The target is the bacterial XisI protein.

Target sequence: MDKLEKYRQILVSIVRKHAQYKPSHGKIECLCVCDQESDNYLLMDTGWDKTGRVHAVVFHLRIIDGKICIEWDGTERGITTELLELGVEKDDIILGFIRPEYRQFTDFSVA

Starting binder sequence: QRLRLNSSGMTRPEQLAMQQFHIFLMFVRHLWPKIKKNPKLAKLYEIVLKIVKILIAKGEYDEAIKLMDEFEKEVVKELQ

Predicted starting complex, target first:
């Protein structure tokens, strides 16, 4: 299995794992949105709770030029920790929510 | 637990401010080992965080975004 396909399977597994942790209150659905044609992997919450309408991207992951870009990370533990535990190389992780010119000060790839 | 941004009922300026606030917190989280070791930056972070929360609560969204951006620039400047 090549590296790109390994990373795709890792991202699918992360989305599916997090979808199992439904909020205990309200009527919230956790939607797995995995598109391997565009390499976009999202978890979405949609529904209703005591605050009203819930419609949010929990996290959004992409594969760009063989690297995993984190576009949005709404998890408490952090997607970077999960990726490292699953064997993703640190140099293959981009913090997409940080300005490109600031990424050199993080522990991850600039591009 | 999940950090959730519920955009229902928010105006566009409010949505942008809340998105930038989340990004600001993530920026600090990933640079925290370096920020905490610099007393100037650690103290500035505490002040900026308090002021940003007040500005957002008052609906002064452009001011909140500007302050967060200025803090991030200051962190980068100090780490160079």
């Amino acid at each position: 299995m090549d590296k790109l396909e390994k990373y795709r399977q890792i991202l699918v597994s992360i989305v599916r794992k997090h979808a199992q942790y439904k909020p205990s209150h309200g009527k919230i659905e956790c939607l797995c949105v995995c598109d391997q044609e565009s390499d976009n992997y999202l978890l979405m919450d949609t529904g209703w709770d005591k605050t009203g309408r819930v419609h949010a991207v929990v996290f959004h992951l992409r594969i760009i030029d063989g690297k995993i870009c984190i576009e949005w990370d709404g998890t408490e533990r952090g997607i970077t920790t999960e990726l490292l535990e699953l064997g993703v190389e640190k140099d293959d992780i981009i913090l997409g929510f940080i300005r490109p010119e600031y990424r050199q000060f993080t522990d991850f790839s600039v591009a | 637990q999940r950090l959730r941004l519920n955009s229902s009922g928010m105006t566009r300026p409010e949505q942008l401010a809340m998105q930038q606030f989340h990004i600001f917190l993530m920026f600090v989280r990933h640079l925290w080992p370096k920020i905490k070791k610099n007393p100037k930056l650690a103290k500035l972070y505490e002040i900026v965080l308090k002021i940003v929360k007040i500005l957002i609560a008052k609906g002064e969204y452009d001011e909140a975004i500007k302050l967060m951006d200025e803090f991030e620039k200051e962190v980068v400047k100090e780490l160079q």

All structures and binding effects here are model predictions, and experiments might show something different.

## Variant 1: I23L

Binder I23, in helix 1, rests against target W72. Changing it to leucine lowers predicted affinity, so the starting design remains the baseline. Leucine still reaches W72, which suggests that side-chain shape matters here as well as hydrophobicity.

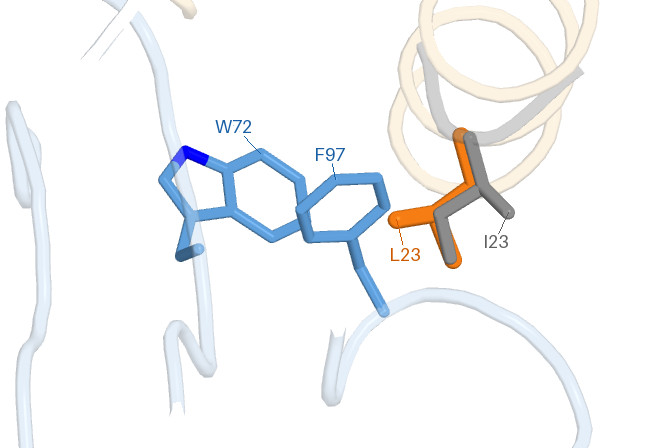
I23L beside target W72 and F97, with the old side chain gray, the new one orange and target residues blue. Only one of the repeated predictions is pictured each time, with dashes for its possible hydrogen bonds; the text follows the consensus of the predictions, so the two can differ.

## Variant 2: Q1G

The binder's first residue hydrogen-bonds to target E76 through its backbone. With glycine there, predicted affinity is essentially unchanged, and the baseline stays. The bond between the two backbones survives, so the glutamine side chain appears dispensable.

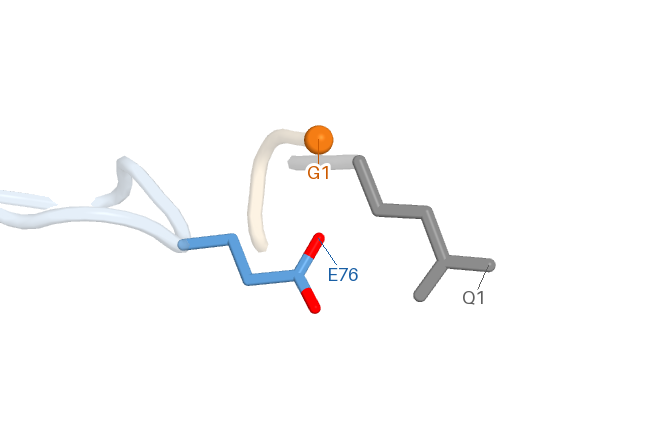
Q1G beside target E76.

## Variant 3: R4Q, S8K, E72N, Q80L

Binder R4 forms salt bridges with target D45 and D49 and touches V54. Binder S8 meets target R53, E72 grazes target Y102, and Q80 lies against target F105. Together the mutations are predicted to weaken binding greatly and are dropped. The binder can no longer be placed reliably. Lost salt bridges or a lysine near the positive R53 could contribute, but neither is tested alone.

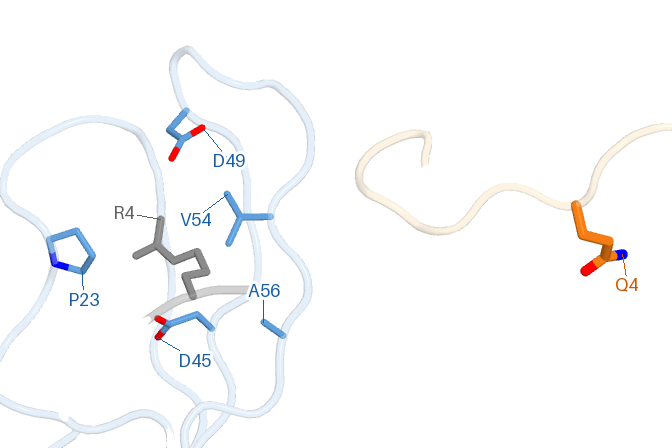
R4Q, with the variant laid onto the earlier pose, near target P23, D45, D49, V54 and A56.

## Variant 4: M26L

M26, in binder helix 1, contacts target D73 and F97. Leucine leaves predicted affinity about level and is not adopted here. It retains only F97, suggesting that the aromatic contact is the more useful one.

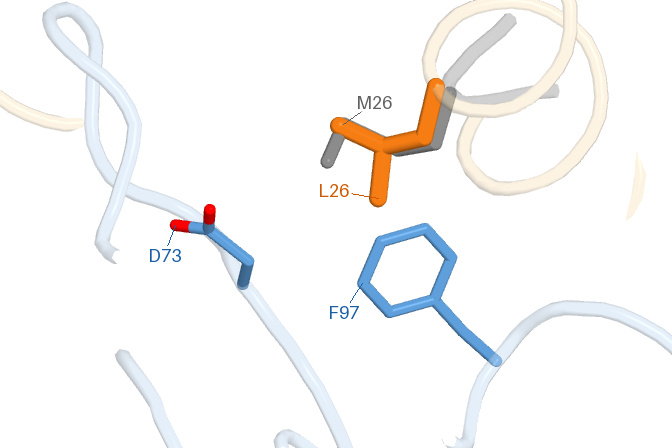
M26L with target D73 and F97.

## Variant 5: Q1G, L3Y, M26L

Q1G and M26L return alongside a mutation of binder L3, which lies against target G74 and bonds to it backbone to backbone. Predicted affinity increases, and all three enter the baseline.

Y3 keeps the backbone bond and extends over target T75 and E76. Nearby, binder N6 trades target T51 for the H55 backbone, while binder R2 and R4 lose their bonds to target Y21 and D49, respectively. Since the other two mutations are neutral alone, the tyrosine's broader packing is the likeliest cause, though a combined effect is possible.

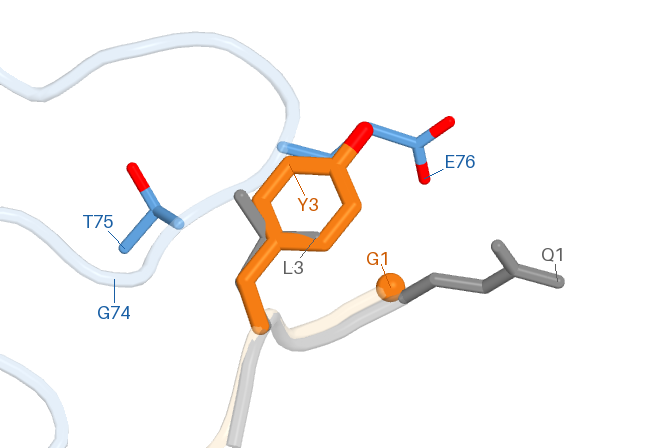
L3Y and Q1G with target G74, T75 and E76.

## Variant 6: R2P, Y3M, N6P, K73E

Binder R2 pairs with target D45, bonds to the H18 backbone and touches V58. Y3 lies along target G74 to E76, N6 bonds to the backbone of target R53 and H55, and K73 skims target Y102. Predicted affinity hardly moves, and the baseline is retained.

The binder's N-terminal loop largely lets go, plausibly because prolines restrict its backbone. Binder L26 and R29 gain contacts with target D73, and R29 also bonds to target T75. These may compensate, but the contacts do not fully explain the neutral result.

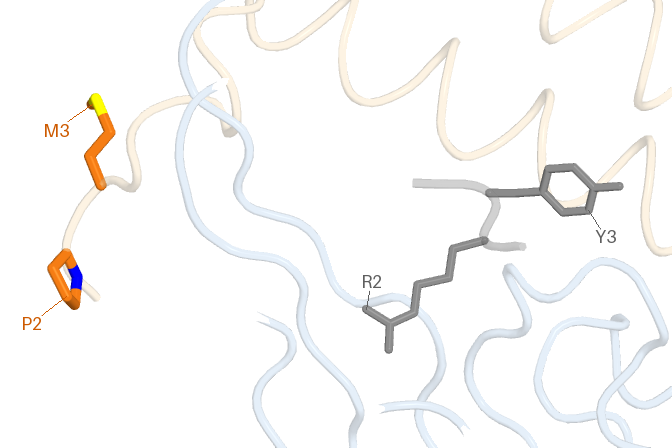
R2P and Y3M, with the old binder laid onto the new pose and no target residue close enough to draw.

## Variant 7: L31Q

Binder L31, in helix 1, sits against target F105 and T106. Predicted affinity decreases sharply with glutamine, so leucine stays. No dependable bound arrangement emerges. A polar amide probably suits this hydrophobic spot poorly, and it may also disturb the binder's own packing.

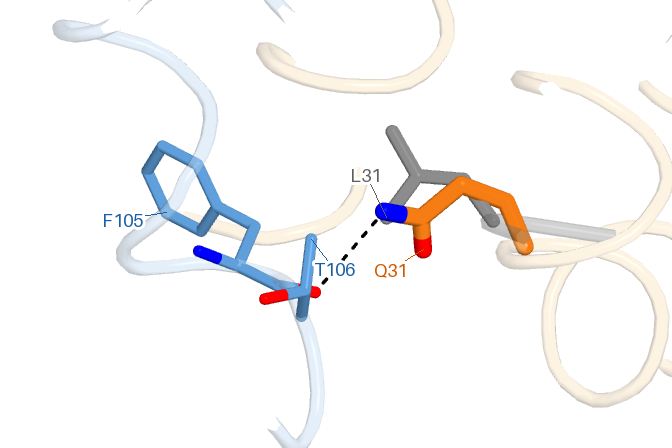
L31Q near target F105 and T106.

## Variant 8: S8V

S8, in the binder's N-terminal loop, touches target R53. Valine is predicted to strengthen binding and joins the baseline. It meets the same arginine, while binder R2 gains contact with target Y21. A small nonpolar side chain may fit the hydrocarbon portion of R53 better than a hydroxyl does.

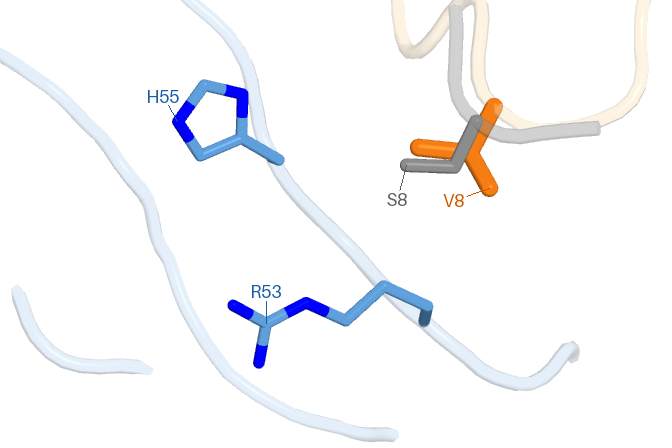
S8V with target R53 and H55.

## Variant 9: L79F

Binder L79, in helix 3, leans on target F105. Predicted affinity is lower with phenylalanine, and the mutation is discarded. The F105 contact persists, so the cause is unclear, though the rigid ring may fit less comfortably.

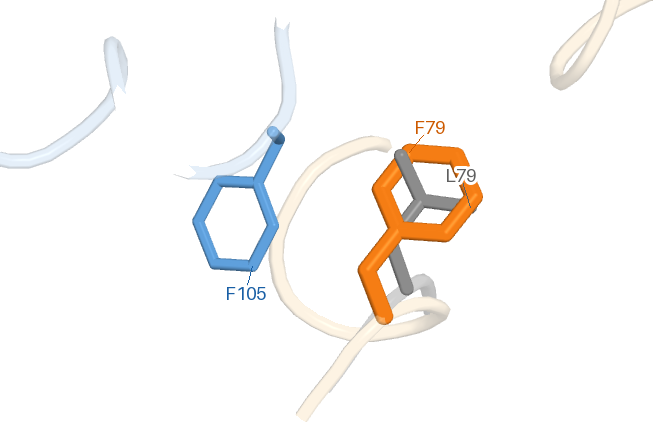
L79F beside target F105.

## Variant 10: R2G, Y3L, Q19F, K73E

Binder R2 engages target H18, Y21, D45 and V58, and Y3 follows target G74 to E76. Q19 touches target W72, and K73 brushes target Y102. The set is predicted to diminish binding greatly and is not kept.

Binder positions 1 to 4 lose their hold, although F19 still meets W72 and R29 gains a salt bridge to target D73. Loop release may contribute, but variant 6 tolerates a similar release, so it cannot be the whole explanation.

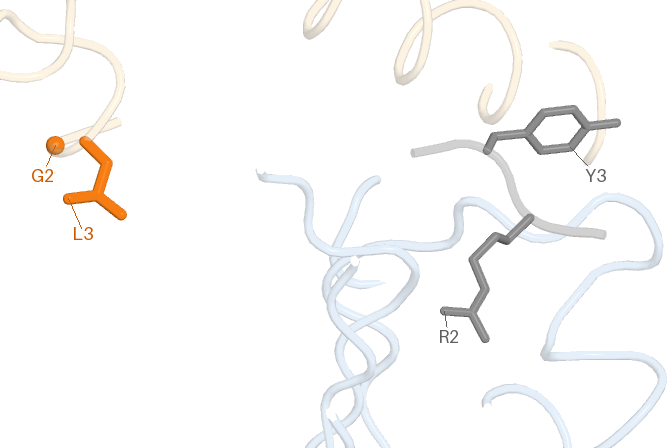
R2G and Y3L, with the old binder laid onto the new pose and no target residue within drawing range.

## Variant 11: R2I, Y3F, R29H, K34R

Binder R2 and Y3, which hold the loop at target D45 and G74, change along with two helix 1 residues. R29 bonds to the backbone of target E76 and R77, and K34 to that of target F105. Predicted affinity is far lower, leaving the baseline in place.

I2 shifts to target D73 through T75, F3 only grazes G74, and H29 has no stable partner. R34 keeps its bond and adds a salt bridge to target D107, apparently too little to offset the losses.

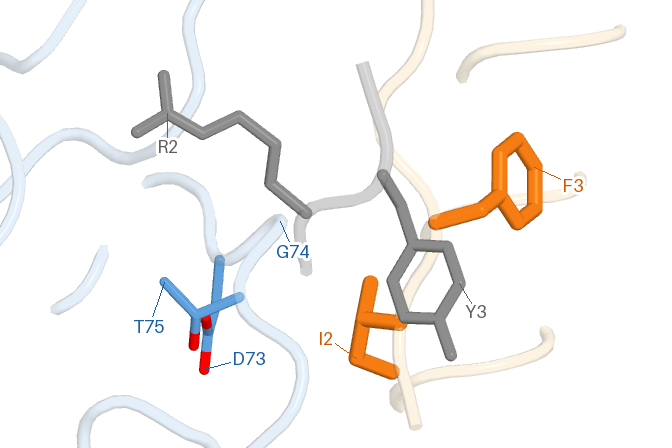
R2I and Y3F, with the old binder laid onto the new pose, near target D73, G74 and T75.

## Variant 12: R4V, T11S, H30Y, E60Q

Binder R4 pairs with target D45 and touches V54 and A56. H30, in helix 1, sits against target T80, L95 and F97, while binder loop residues T11 and E60 make no lasting contact. This combination is predicted to boost binding and becomes the baseline.

Y30 keeps the histidine's partners, reaches target F108 and hydrogen-bonds to T80. V4 settles on target V58, and binder Y3 gains a bond to target E76, while contacts with target Y21, T75 and T106 disappear. Tyrosine plausibly fills its site better, but no mutation is isolated.

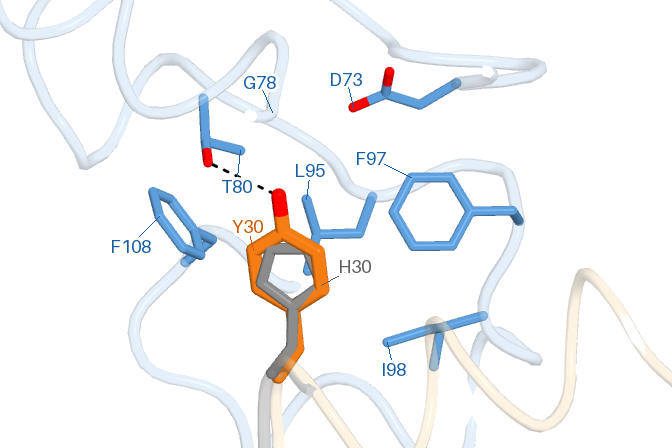
H30Y among target residues including T80, L95, F97 and F108.

## Variant 13: V8W

Binder V8 now nestles against target R53 and H55. Tryptophan brings a large decrease in predicted affinity and is rejected. It keeps only R53, and the binder also loses the Y3 bond to target E76 and the V4 contact with target V58. The bulky ring probably displaces the loop.

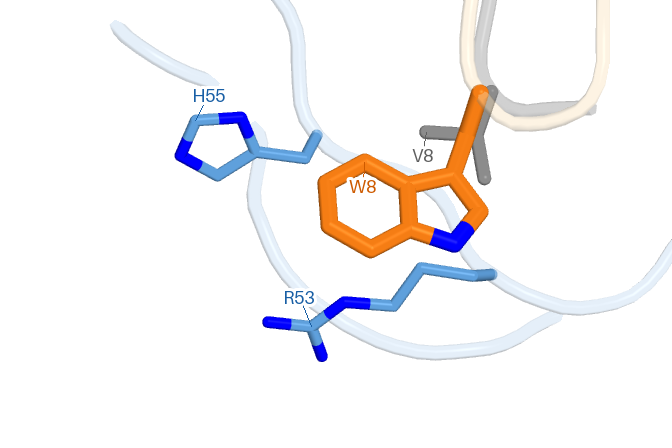
V8W with target R53 and H55.

## Variant 14: G1Q, Y3R, Y30F

Binder G1 bonds to target E76, Y3 to target G74 and E76, and Y30 to target T80. Predicted affinity decreases, so the baseline stands. The loop's backbone bonds survive, but R3 loses the E76 contacts, and F30 packs as before without the T80 hydrogen bond. Losing either tyrosine could account for the result.

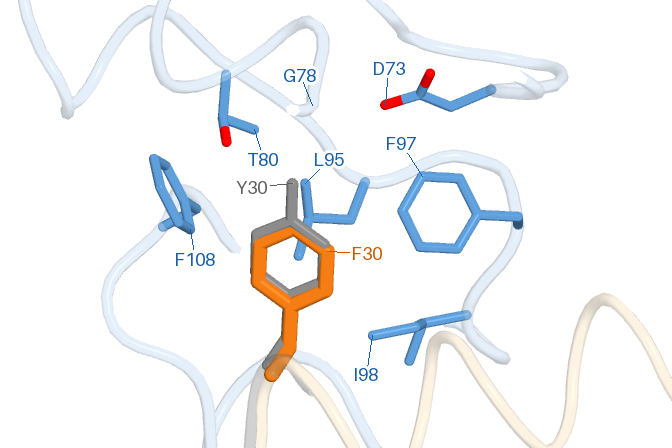
Y30F among target residues including T80, L95, F97 and F108.

## Variant 15: Y3F, I23N, K36R, I65V

Binder Y3 bonds to target G74 and E76, and I23 rests on target W72. Binder K36 and I65 have no consistent target partner. These mutations are predicted to weaken binding substantially and are set aside.

F3 loses the E76 hydrogen bond, and N23 leaves W72 to contact target F97 and bond to its backbone. Given variant 1, losing isoleucine is a reasonable suspect, though the effects cannot be separated.

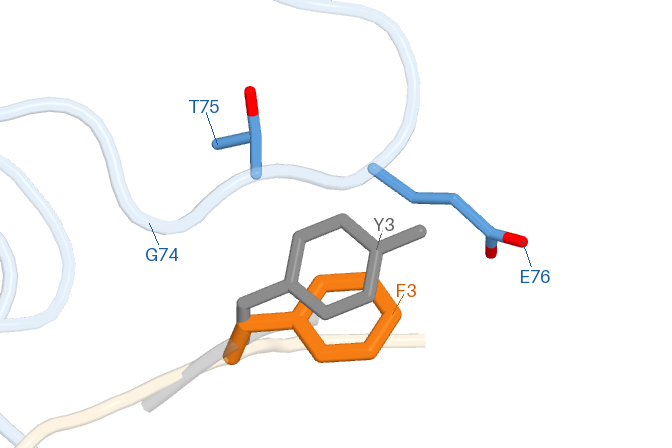
Y3F with target G74, T75 and E76.

## Variant 16: R2L, Q19M, F27W, Y30F

Binder R2 engages target H18, D45 and V58. In helix 1, Q19 touches target W72, F27 meets target Y102, and Y30 occupies the site around target T80. Predicted affinity is much lower, and none of the mutations is kept. The modelled complex is too uncertain to interpret, so lost polar bonds and crowding by tryptophan remain only possibilities.

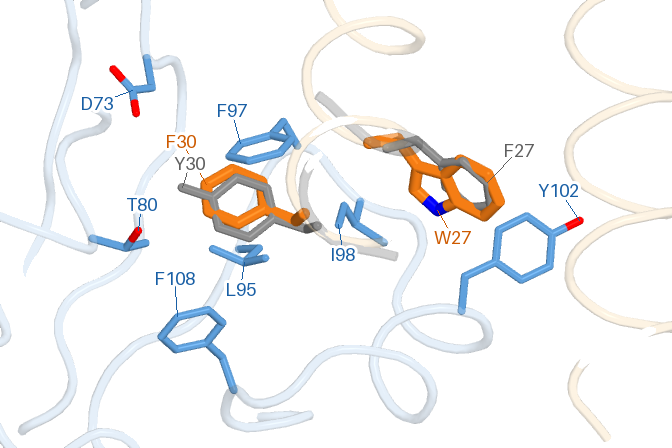
Y30F and F27W among target residues including T80, F97, Y102 and F108.

## The resulting design

The best design is variant 12, with far higher predicted affinity than the start and a confidently modelled interface. It carries Q1G, L3Y, R4V, S8V, T11S, M26L, H30Y and E60Q.

Final binder sequence: GRYVLNSVGMSRPEQLAMQQFHIFLLFVRYLWPKIKKNPKLAKLYEIVLKIVKILIAKGQYDEAIKLMDEFEKEVVKELQ

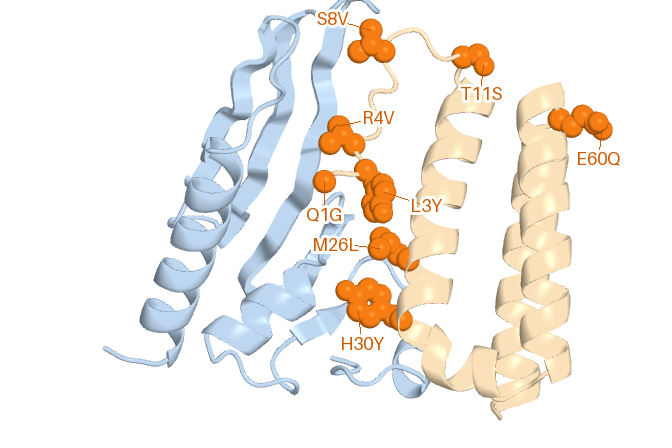
The whole final complex, with the target pale blue, the binder pale orange and side chains that differ from the start as orange spheres.

## What the predictions favor

The predictions favor a binder that covers the target's aromatic residues. Binder L5, Q19, H22 and I23 gather around target W72, with isoleucine preferred over leucine at 23. Leucine or methionine at 26 serves against target F97. Tyrosine at 30 offers both ring packing and a bond to target T80, though its support comes from combined mutations. Binder F27 and V76 cover target Y102, and leucine is preferred over phenylalanine at 79 against target F105.

In the binder's N-terminal loop, the favored arrangement has backbone bonds from positions 1 and 3, arginine at 2 facing target D45, tyrosine at 3 against target E76, and a compact valine at 8. From helix 1, R29 and K34 add bonds to the target's backbone.

The clearest things to avoid are a bulky ring at binder position 8 and a polar replacement such as glutamine for L31, even though L31 is not among the final design's steady contacts. Polar residues at 23 and removal of the hydroxyls at 3 and 30 also look unfavorable, on less direct evidence.